# Mutating a nanobody against a DUF5659 domain-containing protein

The target was a DUF5659 domain-containing protein from Thermodesulfobacteriota: MEPQWLYTQLSIVAERLGIALLETNLKHEKPPVKSGICKIGRRYIVITDRQDPIEKRIDLLASCLKLHDLNHVYLLPKIRDFLDRQ

The starting binder was a 125-residue nanobody: EVQLVESGGGLVQPGGSLRLSCAASGFTSSSLFAAWFRQAPGKEREGVSGIISRGGSTYYADSVKGRFTISSDNAKNTVYLQMNSLRPEDTAVYYCARGGRYDDSSGLGRLSFYWGKGTLVTVSS

A model of the two together, with the target as the first chain:
């Protein structure tokens, strides 16, 4: 499965779930800022570093998606299988 | 040496207002993401409001939307929480938080922040 395609598909699901995905360059921050997930009320915010490997960004976004009830969300079979393996 | 100092807490009657401030030192730029959290006795710490310095996007818990306003003054490296129409349910210690990271040590991924000491807000008649 192509990583950029996978990341794009997970991002589309995140948008439908109301997740705020922030992509930025974190290496320049002082003190060091790491990527992560934040919850404000019922809304999740995912902060990713564009300089991280694509696989790390995929794993972070997938972790946030798995905090949601996905039973009533249409997912491509490949995407559902990927998330189940996480 | 990173330091976040909250101020502006106190005792206020229902319907009153308070403005919390969070002054940061040891940060070289405006935070990418800053937030206010609160913790009432016997309850888990919850996210109240967040702001992204670039673009000015703001986020609010449903319970405070329309009553609380988060803002920033990047020149002073300070974030504010204007709290209006306060209710007894808003009684909590309010914490300022800056930054974020994925923290896998507690099971599920969660954001880790640099935290202030907190400031107590009491809403009581």
């Amino acid at each position: 499965m192509e990583p950029q395609w996978l990341y794009t598909q997970l991002s589309i699901v995140a948008e439908r779930l109301g997740i705020a995905l922030l992509e930025t360059n974190l290496k320049h921050e002082k003190p060091p800022v790491k990527s992560g997930i934040c919850k404000i009320g019922r809304r999740y915010i995912v902060i990713t570093d564009r300089q991280d490997p694509i696989e790390k960004r995929i794993d972070l976004l997938a972790s946030c998606l798995k905090l949601h009830d996905l039973n009533h969300v249409y997912l491509l079979p490949k995407i559902r299988d990927f998330l189940d393996r996480q | 040496e990173v330091q976040l100092v909250e101020s502006g807490g106190g005792l206020v009657q229902p319907g009153g207002s308070l403005r919390l401030s969070c002054a940061a030192s040891g940060f070289t730029s405006s935070s990418l993401f800053a937030a206010w959290f609160r913790q009432a006795p016997g309850k888990e710490r919850e996210g109240v409001s967040g702001i992204i310095s670039r673009g000015g996007s703001t986020y609010y818990a449903d319970s405070v939307k329309g009553r609380f306003t988060i803002s920033s003054d990047n020149a002073k490296n300070t974030v504010y929480l204007q709290m209006n129409s306060l209710r007894p349910e808003d009684t909590a210690v309010y914490y300022c938080a800056r930054g974020g990271r994925y923290d896998d040590s507690s099971g599920l991924g969660r954001l880790s922040f640099y935290w202030g000491k907190g400031t107590l807000v009491t809403v009581s008649s």

The site lay on target strands bearing L22, I37, C38, I40, I45 and I47, with a loop from L26 to K34 and a helix bearing L67. The nanobody's F33, I52, Y59 and L111 packed on the strands, while its F27, T28 and G100 met the loop. Numbering runs sequentially along each chain and follows no antibody scheme.

All structures and outcomes here were computed, and none was tested in the laboratory. Each design was made from, and compared with, the best one so far, called the parent. Mutated residues always belong to the nanobody.

Design 1. G100→N in CDR3 was expected to give a far weaker binder. The glycine had formed a backbone-to-backbone hydrogen bond with target K34, and the variant could not be placed reliably on the target. Such close pairing may leave little room for a side chain, or require a backbone shape that glycine adopts most easily. The parent was kept.

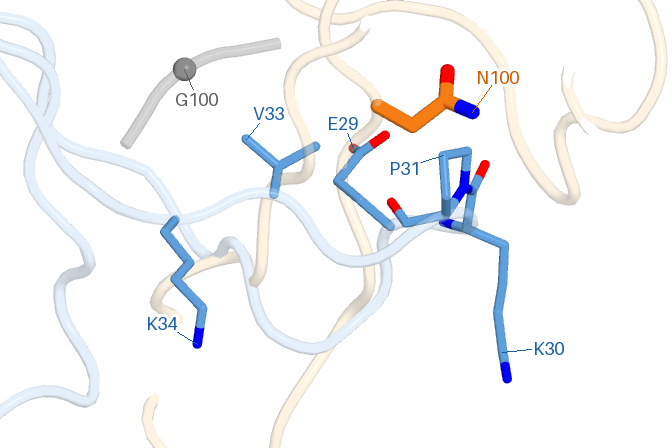
G100→N is laid onto the parent's pose near target P31, V33 and K34, with the old side chain gray, the new one orange and target residues blue. Here and below, any dashes link polar atoms that lie close in one sampled model; the text follows the consensus of the predictions, so the two can differ.

Design 2. R110→W in CDR3 was computed to be favorable. Arginine had only grazed target I37, whereas tryptophan packed against target I37, Y44 and L67. A broad aromatic ring probably suited this nonpolar patch between strands and helix better than a flexible, charged chain. This design became the parent.

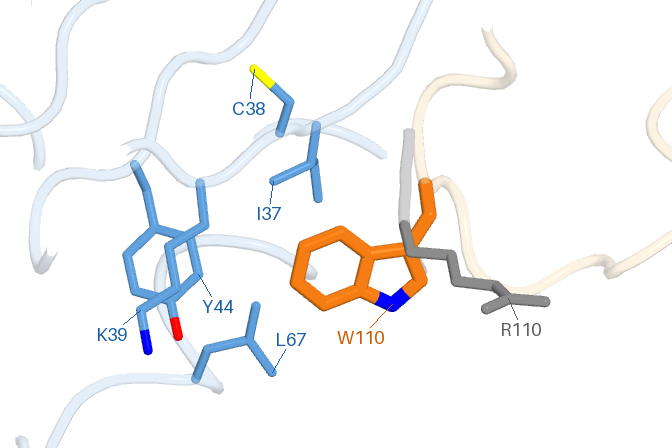
R110→W is shown with target I37, Y44 and L67.

Design 3. With T28→I in CDR1, a weaker binder was expected. Both residues packed on target K30 and hydrogen-bonded to it through the backbone, so the contacts did not explain the loss. Threonine stayed.

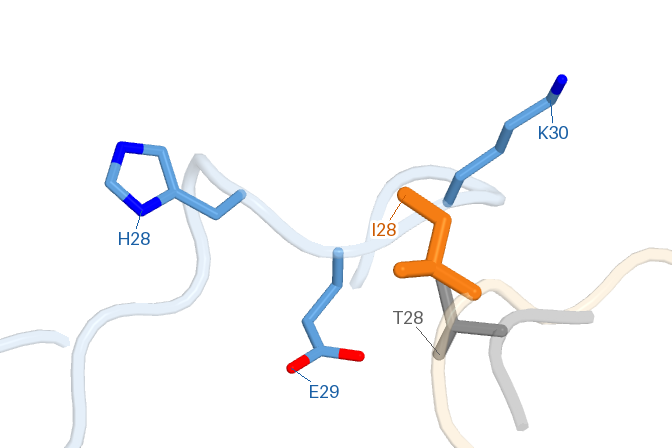
T28→I is shown with target H28, E29 and K30.

Design 4. G26→A/G100→R was computed to be strongly unfavorable. G26 in CDR1 had brushed target K30 and P31, and G100 had paired with the backbone of target K34. The variant had no dependable pose. Given design 1, losing G100 may have been enough, though a contribution from A26 could not be excluded. Neither mutation was kept.

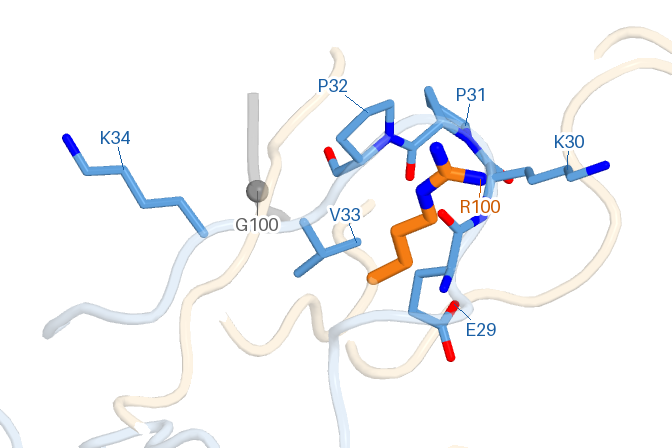
G100→R is laid onto the parent's pose beside the target loop from E29 to K34.

Design 5. A34→M/G99→Y/L111→I was expected to bind more weakly than the parent. Position 34 in CDR1 made no stable contact before or after. In CDR3, Y99 packed on target V33 and I47 and bonded to the target K34 backbone, while G100 lost its bond there. I111 retained the backbone bond to target I37 but gave up leucine's packing on target C38 and I47, and nanobody F33 also lost I47. Poorer packing on the strands may have outweighed the gains, but no mutation could be singled out. The parent remained.

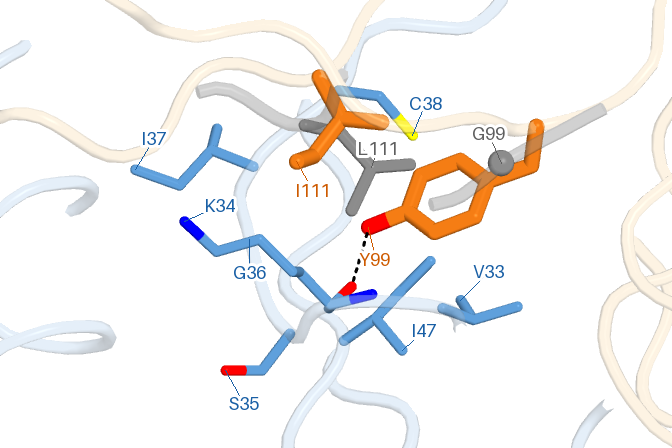
L111→I and G99→Y are shown with target V33, K34, C38 and I47.

Design 6. The CDR3 combination Y102→D/L108→P/L111→M was computed to be favorable. Position 102 moved from packing on target P32 to packing on target K34, and nanobody D104 gained a salt bridge to that lysine. M111 kept leucine's contacts with target G36, I37 and I47, though not C38. Position 108 had no persistent contact in either form. Extra negative charge near K34 or a proline-stiffened loop might have helped, but the effects were not separated. All three mutations were carried forward.

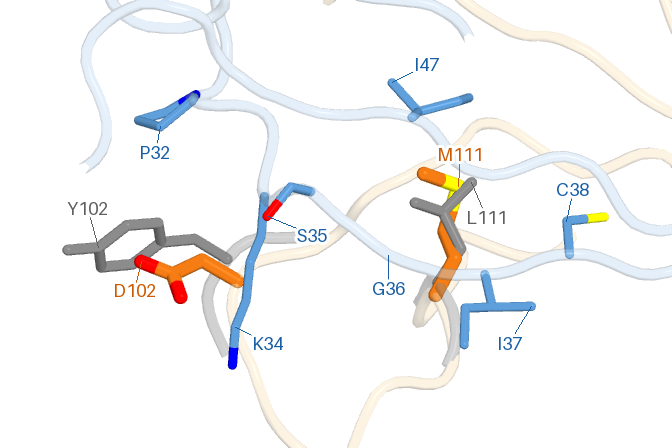
L111→M and Y102→D are shown with target P32, K34, G36, I37 and I47.

Design 7. L32→I in CDR1 left predicted binding about the same. The side chain exchanged target T24 for L26 and E29, and neighboring nanobody F33 picked up target I40. One aliphatic residue apparently served as well as the other, and the parent was retained.

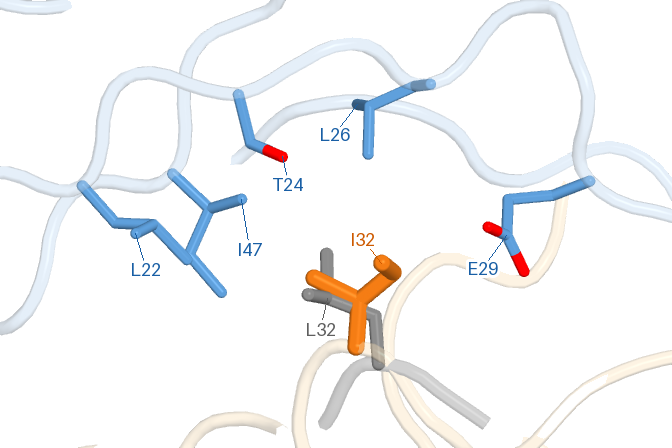
L32→I is shown with target T24, L26 and E29.

Design 8. A far weaker binder was expected from G50→I/G99→I/G100→V. I50 in CDR2 packed on target I40 and I99 on target V33, both of which the glycines had hardly reached. However, V100 lost the backbone bond to target K34. Nanobody F33 also lost target C38 and I45, and nanobody Y59 lost target I40. The added bulk seemed to displace established contacts, and the design was dropped.

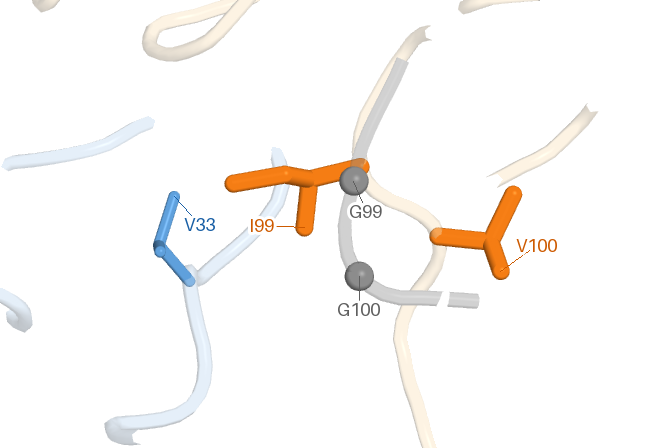
G100→V and G99→I are shown near target V33, with the parent laid onto the new pose.

Design 9. G50→P/G99→S/G109→S was computed to be highly unfavorable. P50 lost glycine's light touch on target I40, S99 still only skimmed target V33, and S109 in CDR3 preserved the backbone bond to target I37. Nanobody F33 and Y59 lost the same contacts as in design 8. Both designs replaced G50, suggesting that it helps these aromatic residues sit properly, although it was never changed alone. The parent stood.

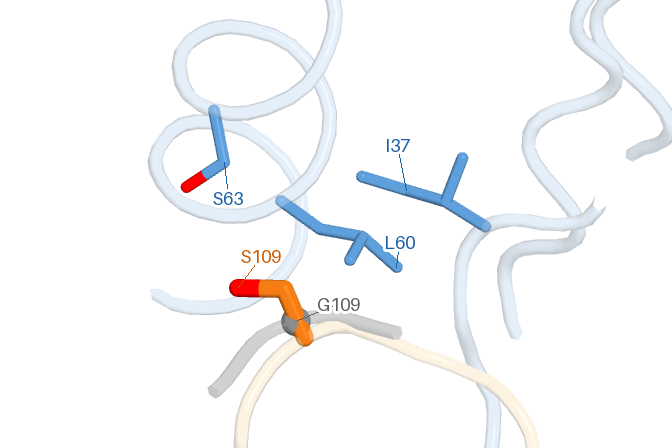
G109→S is shown with target I37, L60 and S63.

Design 10. G55→T/D104→S/M111→I was expected to be a weaker binder. Position 55 in CDR2 had no lasting target contact in either form, and S104 gave up the salt bridge to target K34. I111 kept methionine's contacts and added packing on target S35, I37 and C38, so wider contact did not guarantee a better design. The cause of the loss was unresolved, and none of the mutations was adopted.

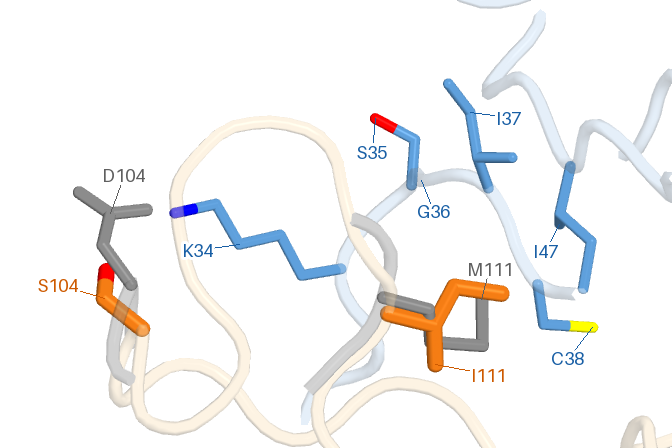
M111→I and D104→S are shown with target K34, S35, I37, C38 and I47.

Design 11. For G26→V/R54→S/G100→F, the computed effect was strongly unfavorable. In the parent, G26 lay lightly against target K30 and P31, R54 in CDR2 formed a salt bridge with target E29, and G100 bonded to target K34. No trustworthy pose emerged for the variant. This fitted the earlier results at position 100, though the other mutations may have contributed. The parent was unchanged.

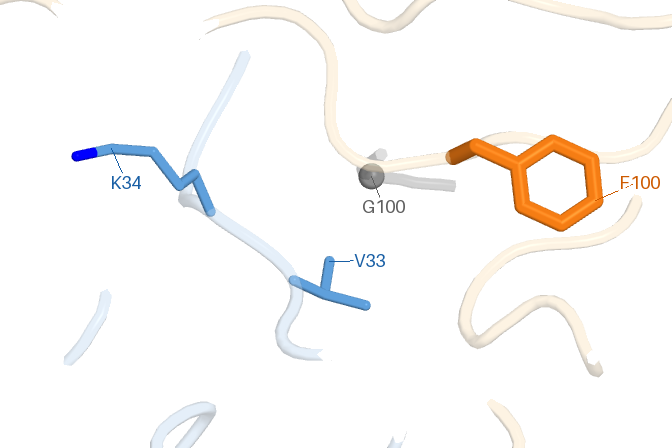
G100→F is shown with target V33 and K34.

Design 12. D104→S alone was computed to be roughly neutral, although it removed the salt bridge to target K34. That bridge therefore seemed dispensable, perhaps because water competes well for surface charges. The loss in design 10 more likely involved G55→T or M111→I. The parent kept D104.

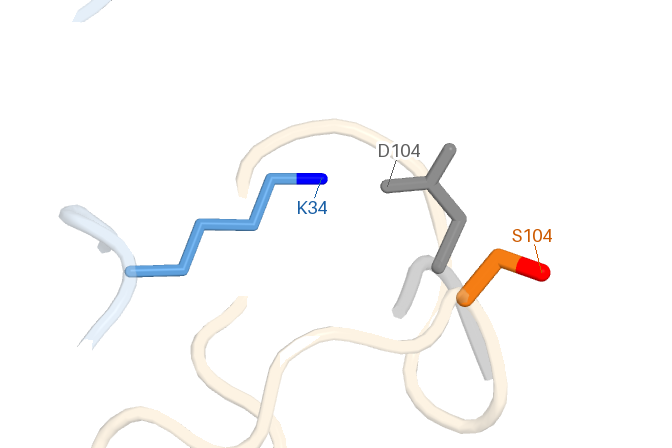
D104→S is shown with target K34.

Design 13. L32→V/G99→Q was expected to make a stronger binder. V32 left target T24 to pack on target L26, E29 and I47. Q99 packed on target V33 and hydrogen-bonded to the target K34 backbone, while G100 lost its bond there. Y99 had made the same exchange in design 5, but this time packing on the strands grew: nanobody F33 gained target I40, and M111 gained target I37 and C38. That difference may explain the outcome, though neither mutation was isolated. This design became the parent.

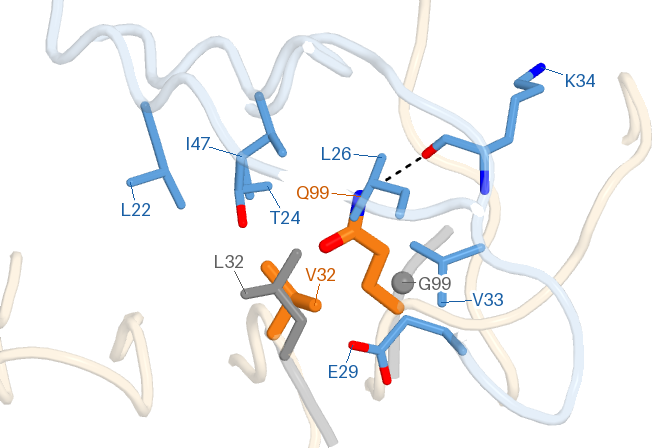
L32→V and G99→Q are shown with target L26, E29, V33, K34 and I47.

Design 14. S29→G/V32→L/S57→T was computed to be favorable. In CDR1, G29 gave up serine's hydrogen bond to target E29 and only brushed target K30 and P31, while nanobody T28 lost a hydrogen bond to the K30 backbone. The restored L32 held target E29 and I47 but not L26. Position 57 in CDR2 had no stable contact either way. These contacts offered no clear reason for the gain. All three mutations passed into the new parent.

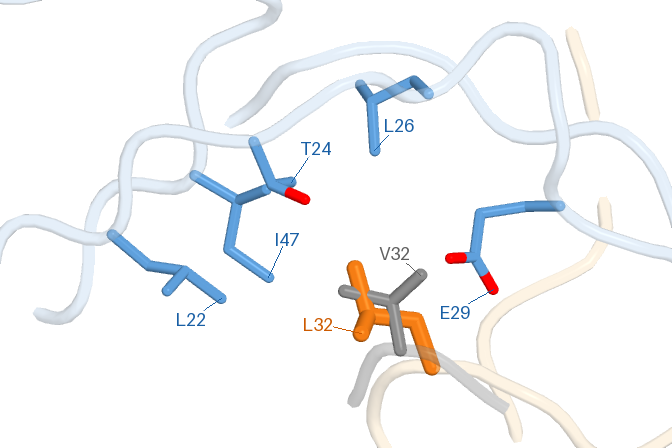
V32→L is shown with target L26, E29 and I47.

Design 15. G100→K was expected to yield a weaker binder. In this parent, G100 merely grazed target P31, P32 and V33, and lysine likewise only grazed target V33 and K34. Nanobody L32 and R101 gained packing on the target loop, but M111 lost target I45. Glycine was thus preferred even without its backbone bond, possibly for its small size or flexibility, and it was retained.

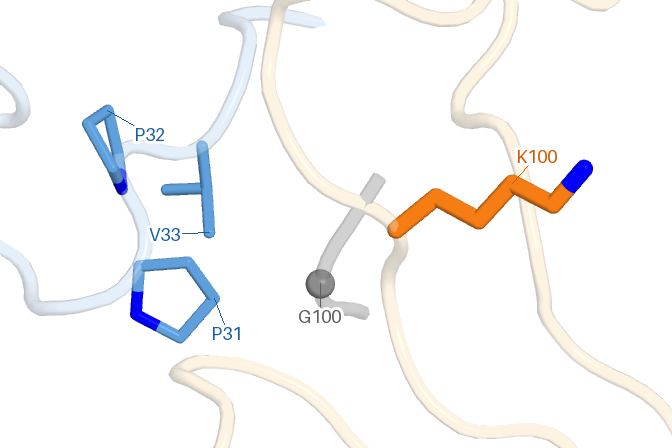
G100→K is shown with target P31, P32 and V33.

Design 16. R101→W/D102→W in CDR3 made little difference to predicted binding. Both original residues had skimmed target P32, V33 and K34. W101 packed on P32, while W102 hardly reached K34. Nanobody D103 gained a salt bridge to target K34 and P108 reached target L67, but W110 lost target C38 and M111 lost target I45. Gains and losses may have canceled, and the parent was kept.

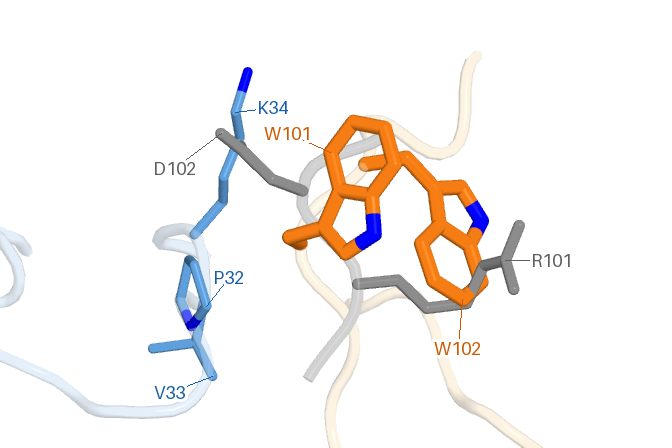
R101→W and D102→W are shown with target P32, V33 and K34.

Design 14 was the best overall and was expected to be a far stronger binder than the starting nanobody. It carried S29→G/S57→T/G99→Q/Y102→D/L108→P/R110→W/L111→M, and its interface was predicted with confidence.

Its sequence was: EVQLVESGGGLVQPGGSLRLSCAASGFTGSSLFAAWFRQAPGKEREGVSGIISRGGTTYYADSVKGRFTISSDNAKNTVYLQMNSLRPEDTAVYYCARQGRDDDSSGPGWMSFYWGKGTLVTVSS

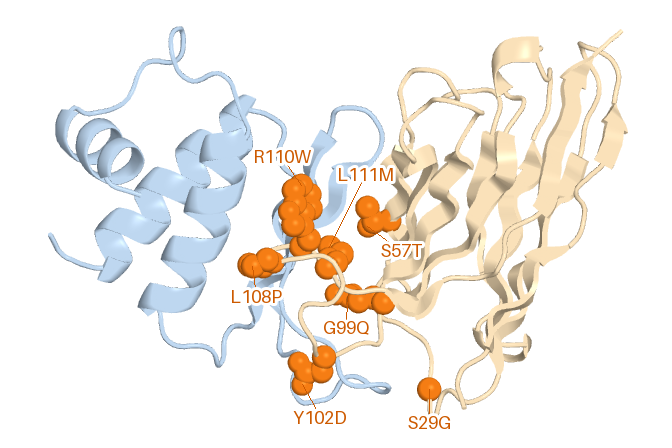
The final complex is shown with the target pale blue, the nanobody pale orange and side chains that differ from the start as orange spheres.

For this target, the predictions favored nonpolar packing across the strands, anchored by backbone hydrogen bonds from nanobody G109 and M111 to target I37. The clearest single gain was a large aromatic residue at 110, covering target I37, Y44 and L67. The nanobody's aromatic F33, Y59 and F113, aliphatic I52 and flexible M111 covered the strands, and position 32 accepted several aliphatic side chains. Along the target loop, the best design placed F27 on target P31, R54 against target E29, and Q99 against target V33 and the K34 backbone.

The predictions argued most firmly against replacing G100, and also against isoleucine at 28. With less certainty, since these mutations came in combinations, they disfavored replacing G50 or putting isoleucine at 111. The D104 salt bridge and extra aromatic bulk at 101 and 102 offered little computed benefit.